Researcher: The target is a HEPN domain-containing protein from Candidatus Marsarchaeota.

Target sequence: MSFDYAELLLNRSLGYLEEAEHAFSKGHVDVCAVNAEIAAQLALKAFIVKLGYEPPRTHEIRKLLGEISRITDLQDVKVFATKHKNELIILEDARRIGQYGELPLDQERAEITLKTARAVIELVKKIWSL

Starting minibinder: SVPEELERLAEEAIRTGDIETARRLRRFAEENGERRSIRFYLYSVEASLEGNEERAAVAARVARKHAEEERRQ

Folding the sequences together gives this model.
């Protein structure tokens, strides 16, 4: 059985998304937001690894989307990044706020991070075979 | 060289529509750890012969990116 690192990273991202969904259902909104951010970030890094590159050091989700767009010129990636700009900013900040913020993340914002992470992973799945 | 021979065989596979040879070449290049430019080129050939033009175009673009980077080493 051959090892496929990109598939391993994608599978890990799905695990983090599952944990984010579970945390949200239990009202653990800060934990949801942290896991959602990790899930989205890791899915994008998984795709970059699939393209033959090392996982980037950056944790910024919009930069990862930009790198994929630069390498592939995929219209779906460009459209996604533009359409979801504000939600991606919220998601990028979610890990810091959820871990170190002085106030609890509210449920509405946590839900935005969860939905946005799902959308990122659905994009990655859609383009995975390209 | 091995890369030149893989390219020659890939060109022949294209001319004859030989999808099975294209698949074998792609697998061989992956198993032998050939440069990423060649591996993505062969992936693009396989995708093209399978009729998946979008996948072929993306793989070819990625191959060119790797080739440029490999030359700068």
């Amino acid at each position: 059985m051959s090892f496929d690192y990109a598939e391993l990273l994608l599978n890990r991202s799905l695990g983090y998304l599952e944990e984010a969904e579970h945390a949200f259902s239990k009202g653990h909104v800060d934990v949801c937001a942290v896991n959602a951010e990790i899930a989205a970030q890791l899915a994008l890094k998984a795709f970059i690894v699939k393209l033959g590159y090392e996982p980037p050091r950056t944790h910024e989700i919009r930069k990862l989307l930009g790198e994929i767009s630069r390498i592939t010129d995929l219209q779906d990636v460009k459209v996604f990044a533009t359409k979801h700009k504000n939600e991606l900013i919220i998601l990028e900040d979610a890990r810091r706020i959820g871990q170190y913020g002085e106030l609890p993340l509210d449920q509405e914002r946590a839900e935005i991070t969860l939905k946005t992470a799902r959308a990122v992973i659905e994009l990655v799945k859609k383009i995975w075979s390209l | 060289s091995v890369p030149e021979e893989l390219e020659r065989l890939a060109e022949e596979a294209i001319r004859t529509g030989d999808i099975e040879t294209a698949r074998r070449l792609r697998r061989f290049a992956e198993e032998n750890g050939e440069r990423r430019s060649i591996r993505f080129y062969l992936y693009s050939v396989e995708a093209s012969l399978e009729g998946n033009e979008e996948r072929a175009a993306v793989a070819a673009r990625v191959a060119r990116k790797h080739a440029e980077e490999e030359r700068r080493q």

Modeller: All structures here are computer-generated, and the effects on binding are predicted from them, not measured.

Researcher: Binder H66 hydrogen-bonds to the target's L51 backbone and rests against G52 and Y53. Is H66→T a predicted improvement over the starting design?

Modeller: No, it's a large step backward, with no reliable bound arrangement. Threonine is probably too short to reach that backbone.

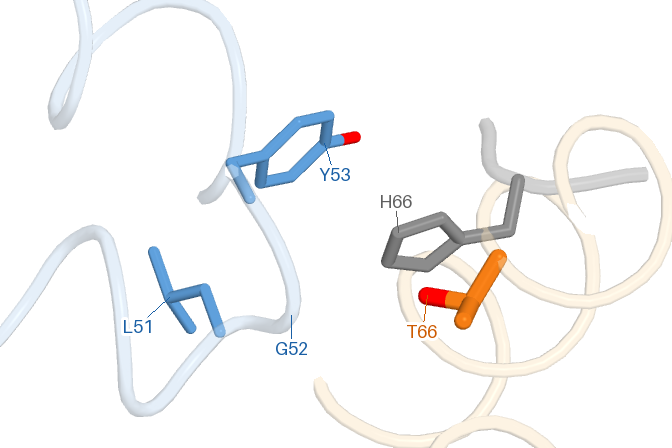
H66→T beside target L51, G52 and Y53, with the old side chain gray, the new one orange and target residues blue. These views use one predicted model apiece and draw its polar contacts as dashes; a bond that most other predictions lack is treated as absent in the text.

Researcher: Binder V58 sits against target T72 and L74. Would V58→Y make predicted binding worse or better?

Modeller: Far worse. The binder has no convincing placement, perhaps because tyrosine is too bulky for valine's space.

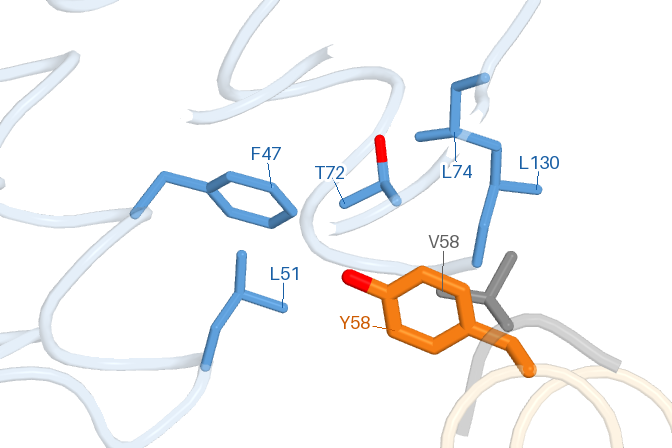
V58→Y among target T72, L74 and L130.

Researcher: Does H66→S, replacing the histidine beside target L51, G52 and Y53, strengthen modelled binding?

Modeller: No, it gets much weaker, and the docking is uncertain. Like threonine, serine can hydrogen-bond, but presumably lacks the necessary reach and packing surface.

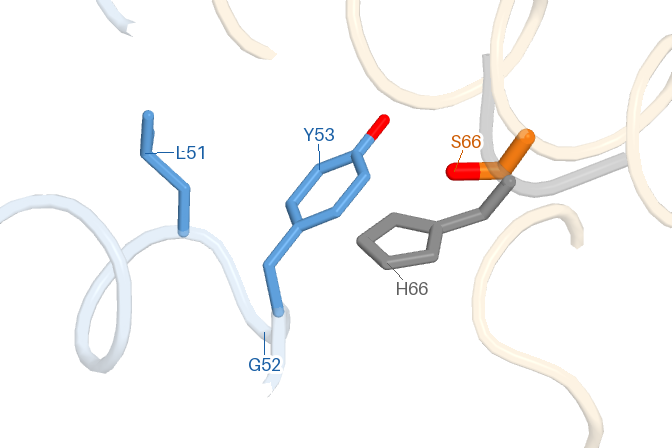
H66→S near target L51, G52 and Y53.

Researcher: Binder A57 has no steady target contact. Is the A57→R mutant an improvement?

Modeller: Yes, a predicted improvement, and it becomes the current lead. Arginine only grazes target T72, D73 and L74. Attraction to the acidic D73 may help, though such light contacts explain little.

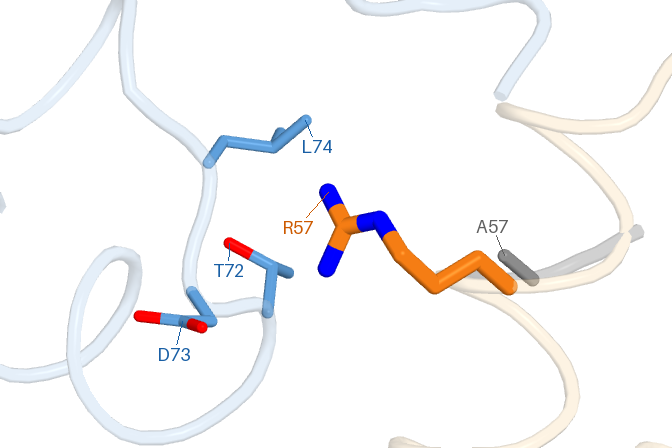
A57→R beside target T72, D73 and L74.

Researcher: Besides those light R57 contacts, binder E54 touches target L130, while R61 hydrogen-bonds to the target's R70 and I71 backbones and lies along I71, T72 and D73. Would E54→M/R57→N/R61→Y be worse or better?

Modeller: Much worse in the predictions, with no dependable binding position. Losing R61's hydrogen bonds may matter, but the three effects can't be separated.

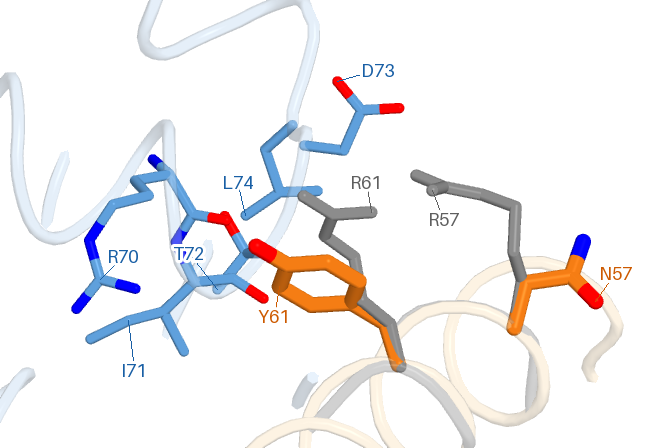
R61→Y and R57→N, overlaid on the earlier design's pose, near target R70 to L74.

Researcher: Binder F40 leans on target L51. Does F40→I strengthen binding?

Modeller: No, predicted binding weakens sharply, and no clear complex emerges. Isoleucine is hydrophobic too, but its branched shape may substitute poorly for a flat ring.

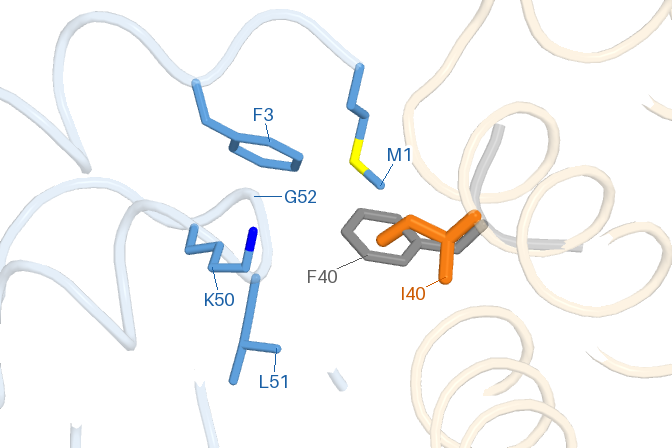
F40→I, overlaid on the earlier pose, near target F3, L51 and G52.

Researcher: Is F40→L, at that same contact with target L51, an improvement over the current lead?

Modeller: No, it's a big predicted setback, again without a trustworthy placement. Moving the branch doesn't help, suggesting that hydrophobicity alone is insufficient.

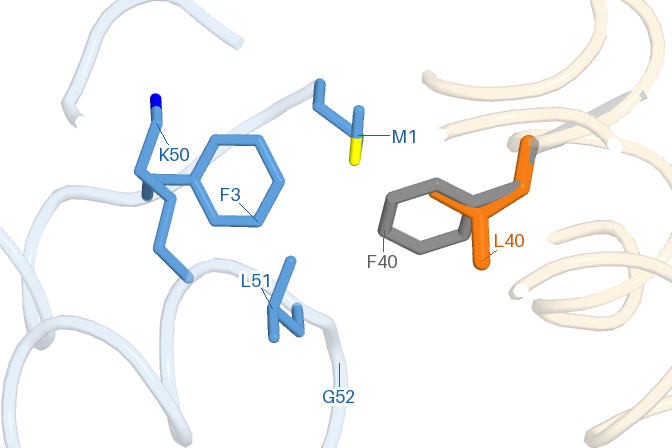
F40→L, overlaid on the earlier pose, near target F3, L51 and G52.

Researcher: Binder F40 meets target L51, R61 spans target R70 to D73, and E69 touches and hydrogen-bonds to target Y53. Would F40→L/R61→V/E69→K make binding worse or better?

Modeller: Far worse, as computed, with no settled docking. F40→L is very costly alone, so this says little about the other changes.

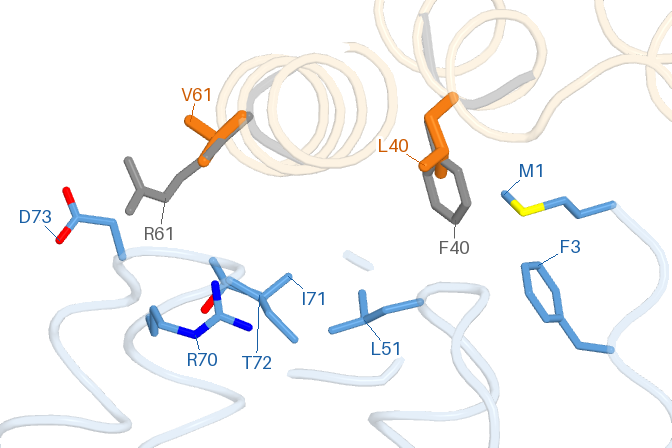
R61→V and F40→L, overlaid on the earlier pose, with target L51 and R70 to D73.

Researcher: Does F40→M, replacing the ring against target L51 with a flexible chain, strengthen binding?

Modeller: No, expected binding is much weaker. Methionine only brushes L51. Elsewhere, binder Y43 and V58 gain contacts with target L130, and binder K65 replaces R61 in packing against target I71. These apparently can't make up for the missing ring.

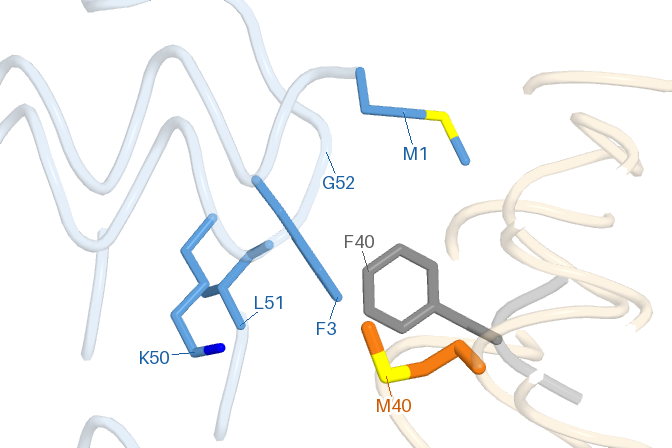
F40→M near target F3, L51 and G52.

Researcher: Binder R61 hydrogen-bonds to the backbones of target R70 and I71 and lies against I71 to D73. Is R61→W an improvement?

Modeller: No, it's a large predicted step backward. Tryptophan keeps the R70 bond and the T72 and D73 packing but loses I71, and binder Y43 loses its hydrogen bond to target S129. Arginine's multiple donors probably suit this backbone better than tryptophan's lone NH.

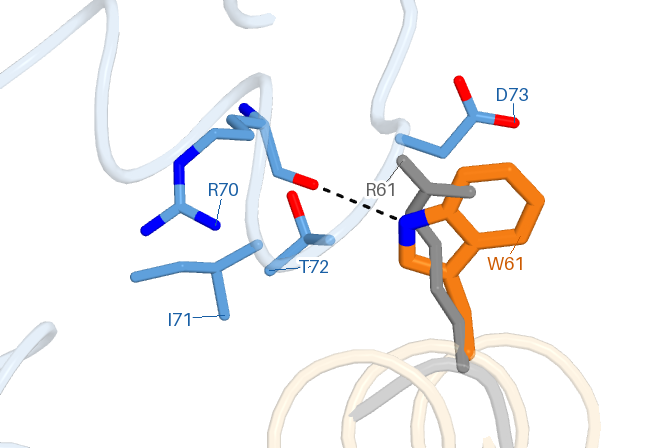
R61→W beside target R70 to D73.

Researcher: Binder E54 rests on target L130. Would E54→R make modelled binding worse or better?

Modeller: Better, so it joins R57 in the current lead. R54 forms a salt bridge with target D76, the likely source of the gain. Binder R55, V58 and K65 also gain packing against target S129, L130 and I71 respectively, while R61 stops packing against I71.

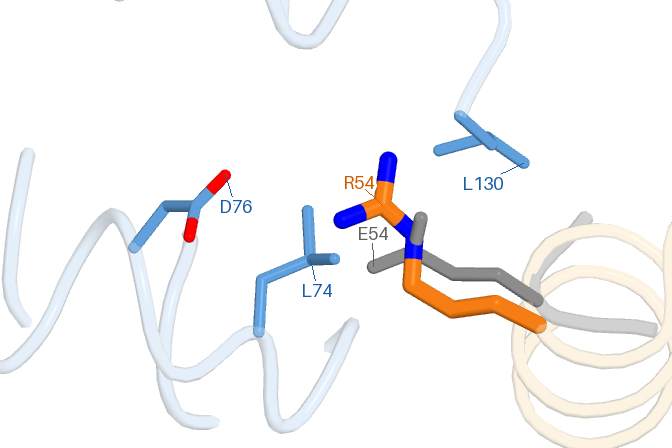
E54→R with target L74, D76 and L130.

Researcher: Binder R36 touches target G52 and hydrogen-bonds to its backbone, R54 pairs with target D76, and A59 grazes target L130. Does R36→A/R54→K/A59→L strengthen binding?

Modeller: No, predicted binding stays about the same, so the current lead stands. A36 and K54 make no steady contact, and binder Y43 and R55 lose contacts at the target's C-terminus. However, L59 settles against target L130, binder F40 and V62 gain packing, and binder E69 forms a salt bridge with target R70. Gains and losses may cancel.

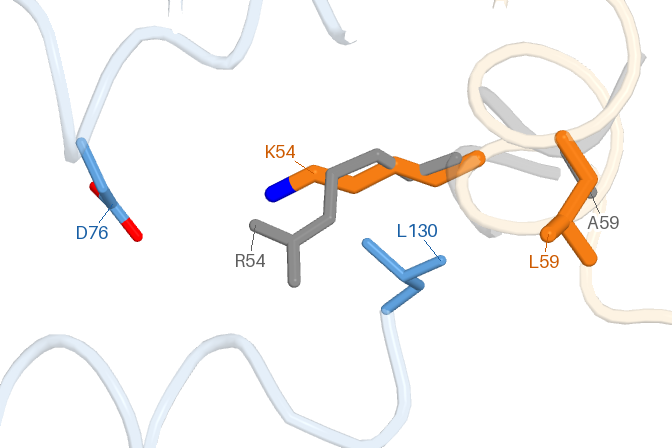
R54→K and A59→L near target D76 and L130.

Researcher: Binder Y43 hydrogen-bonds to the target's S129 backbone and lies against L130. Is Y43→M an improvement over the current lead?

Modeller: No, it's a predicted step backward. Methionine hardly reaches L130, and binder R55 loses its packing against S129. Tyrosine probably contributes through both its hydroxyl and its ring.

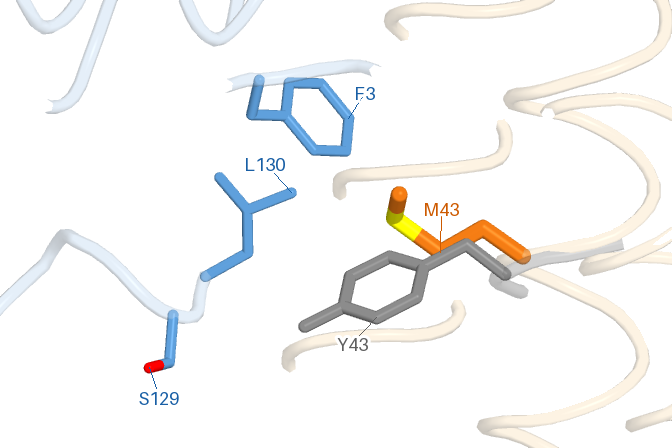
Y43→M with target F3, S129 and L130.

Researcher: Binder E30 touches target M1 and F3, R39 skims target M1 and S2, and K65 sits against target I71, near the target's positive R70. Would E30→Y/R39→Q/K65→L be worse or better?

Modeller: Better, by prediction, and all three enter the current lead. Y30 rests against F3, Q39 has no steady contact, and L65 keeps the I71 packing. Relieving repulsion from R70 or pairing aromatic rings at F3 could help, but no change is tested alone.

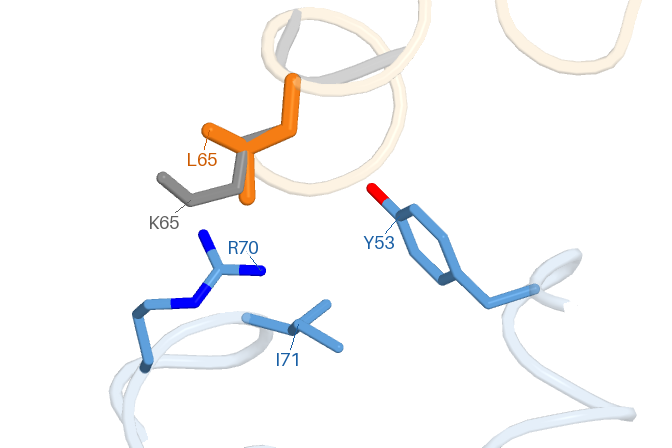
K65→L near target Y53, R70 and I71.

Researcher: Binder Q39 has no steady partner, R54 touches target L74 and pairs with D76, and R55 lies against target S129 and L130, hydrogen-bonding to the S129 backbone. Does Q39→V/R54→H/R55→H strengthen binding?

Modeller: No, computed binding gets far weaker. V39 makes no steady contact, and H54 loses the salt bridge, merely brushing L74 and L130. H55 keeps its packing but bonds to the L130 backbone instead, while binder Y43 loses its hold on S129 and L130. These losses plausibly add up, though no single change can be blamed.

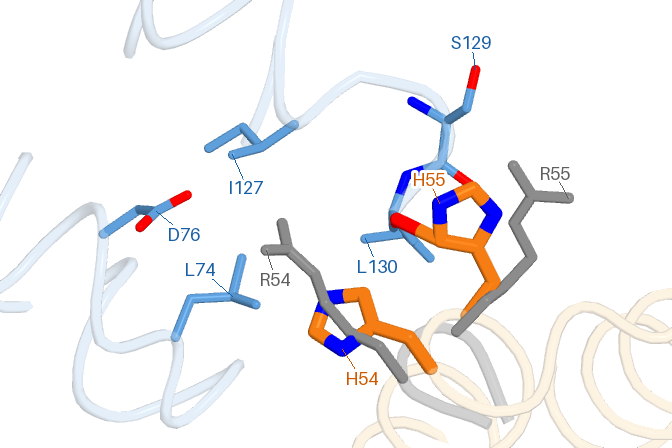
R55→H and R54→H near target L74, D76, S129 and L130.

Researcher: Binder R61 still bonds to the target's R70 and I71 backbones and touches T72 and D73. Is R61→E an improvement?

Modeller: No, it's a major predicted setback, with no credible docked position. Glutamate can't donate arginine's hydrogen bonds and may be repelled by D73.

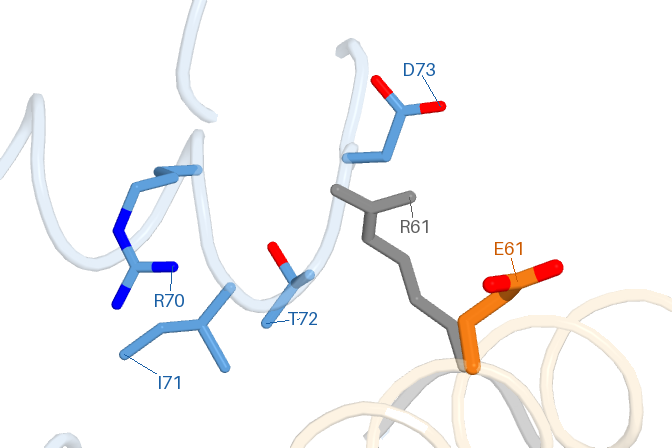
R61→E, overlaid on the earlier pose, beside target R70 to D73.

Researcher: Which design comes out best overall?

Modeller: The one carrying E30→Y/R39→Q/E54→R/A57→R/K65→L. It is predicted to bind far better than the start, with a confidently modelled interface.

Final sequence: SVPEELERLAEEAIRTGDIETARRLRRFAYENGERRSIQFYLYSVEASLEGNERRARVAARVARLHAEEERRQ

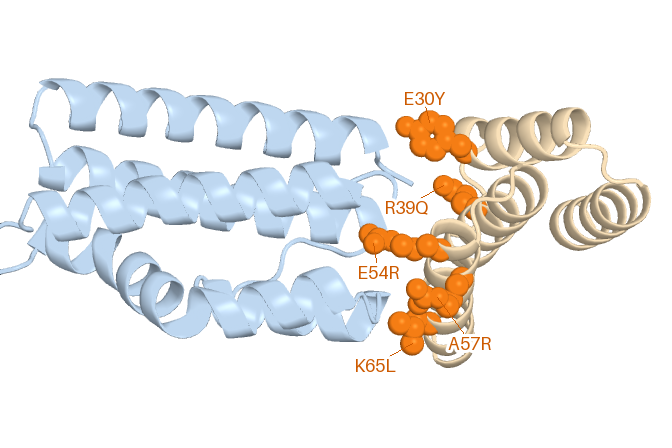
The whole final complex, with the target pale blue, the binder pale orange and side chains that differ from the start as orange spheres.

Researcher: What does this target want from a binder?

Modeller: The predictions favor an interface carried by the binder's third and fourth helices. Around target L51 to Y53, they favor phenylalanine at binder position 40 and histidine at 66, with R36 and E69 also making contact. Compact V58 fits among target T72, L74 and L130.

They also favor long hydrogen-bond donors facing the target's backbone: binder R61 for R70 and I71, and binder Y43 and R55 for S129. Arginines at 54 and 57 suit the acidic area around target D76 and D73. Binder L65 against target I71 and binder Y30 against target F3 look useful, though they are supported only as a group with Q39.

The predictions argue against giving up the rings at 40 and 43, placing short polar residues at 66, putting bulky tyrosine at 58, or replacing the arginine at 61.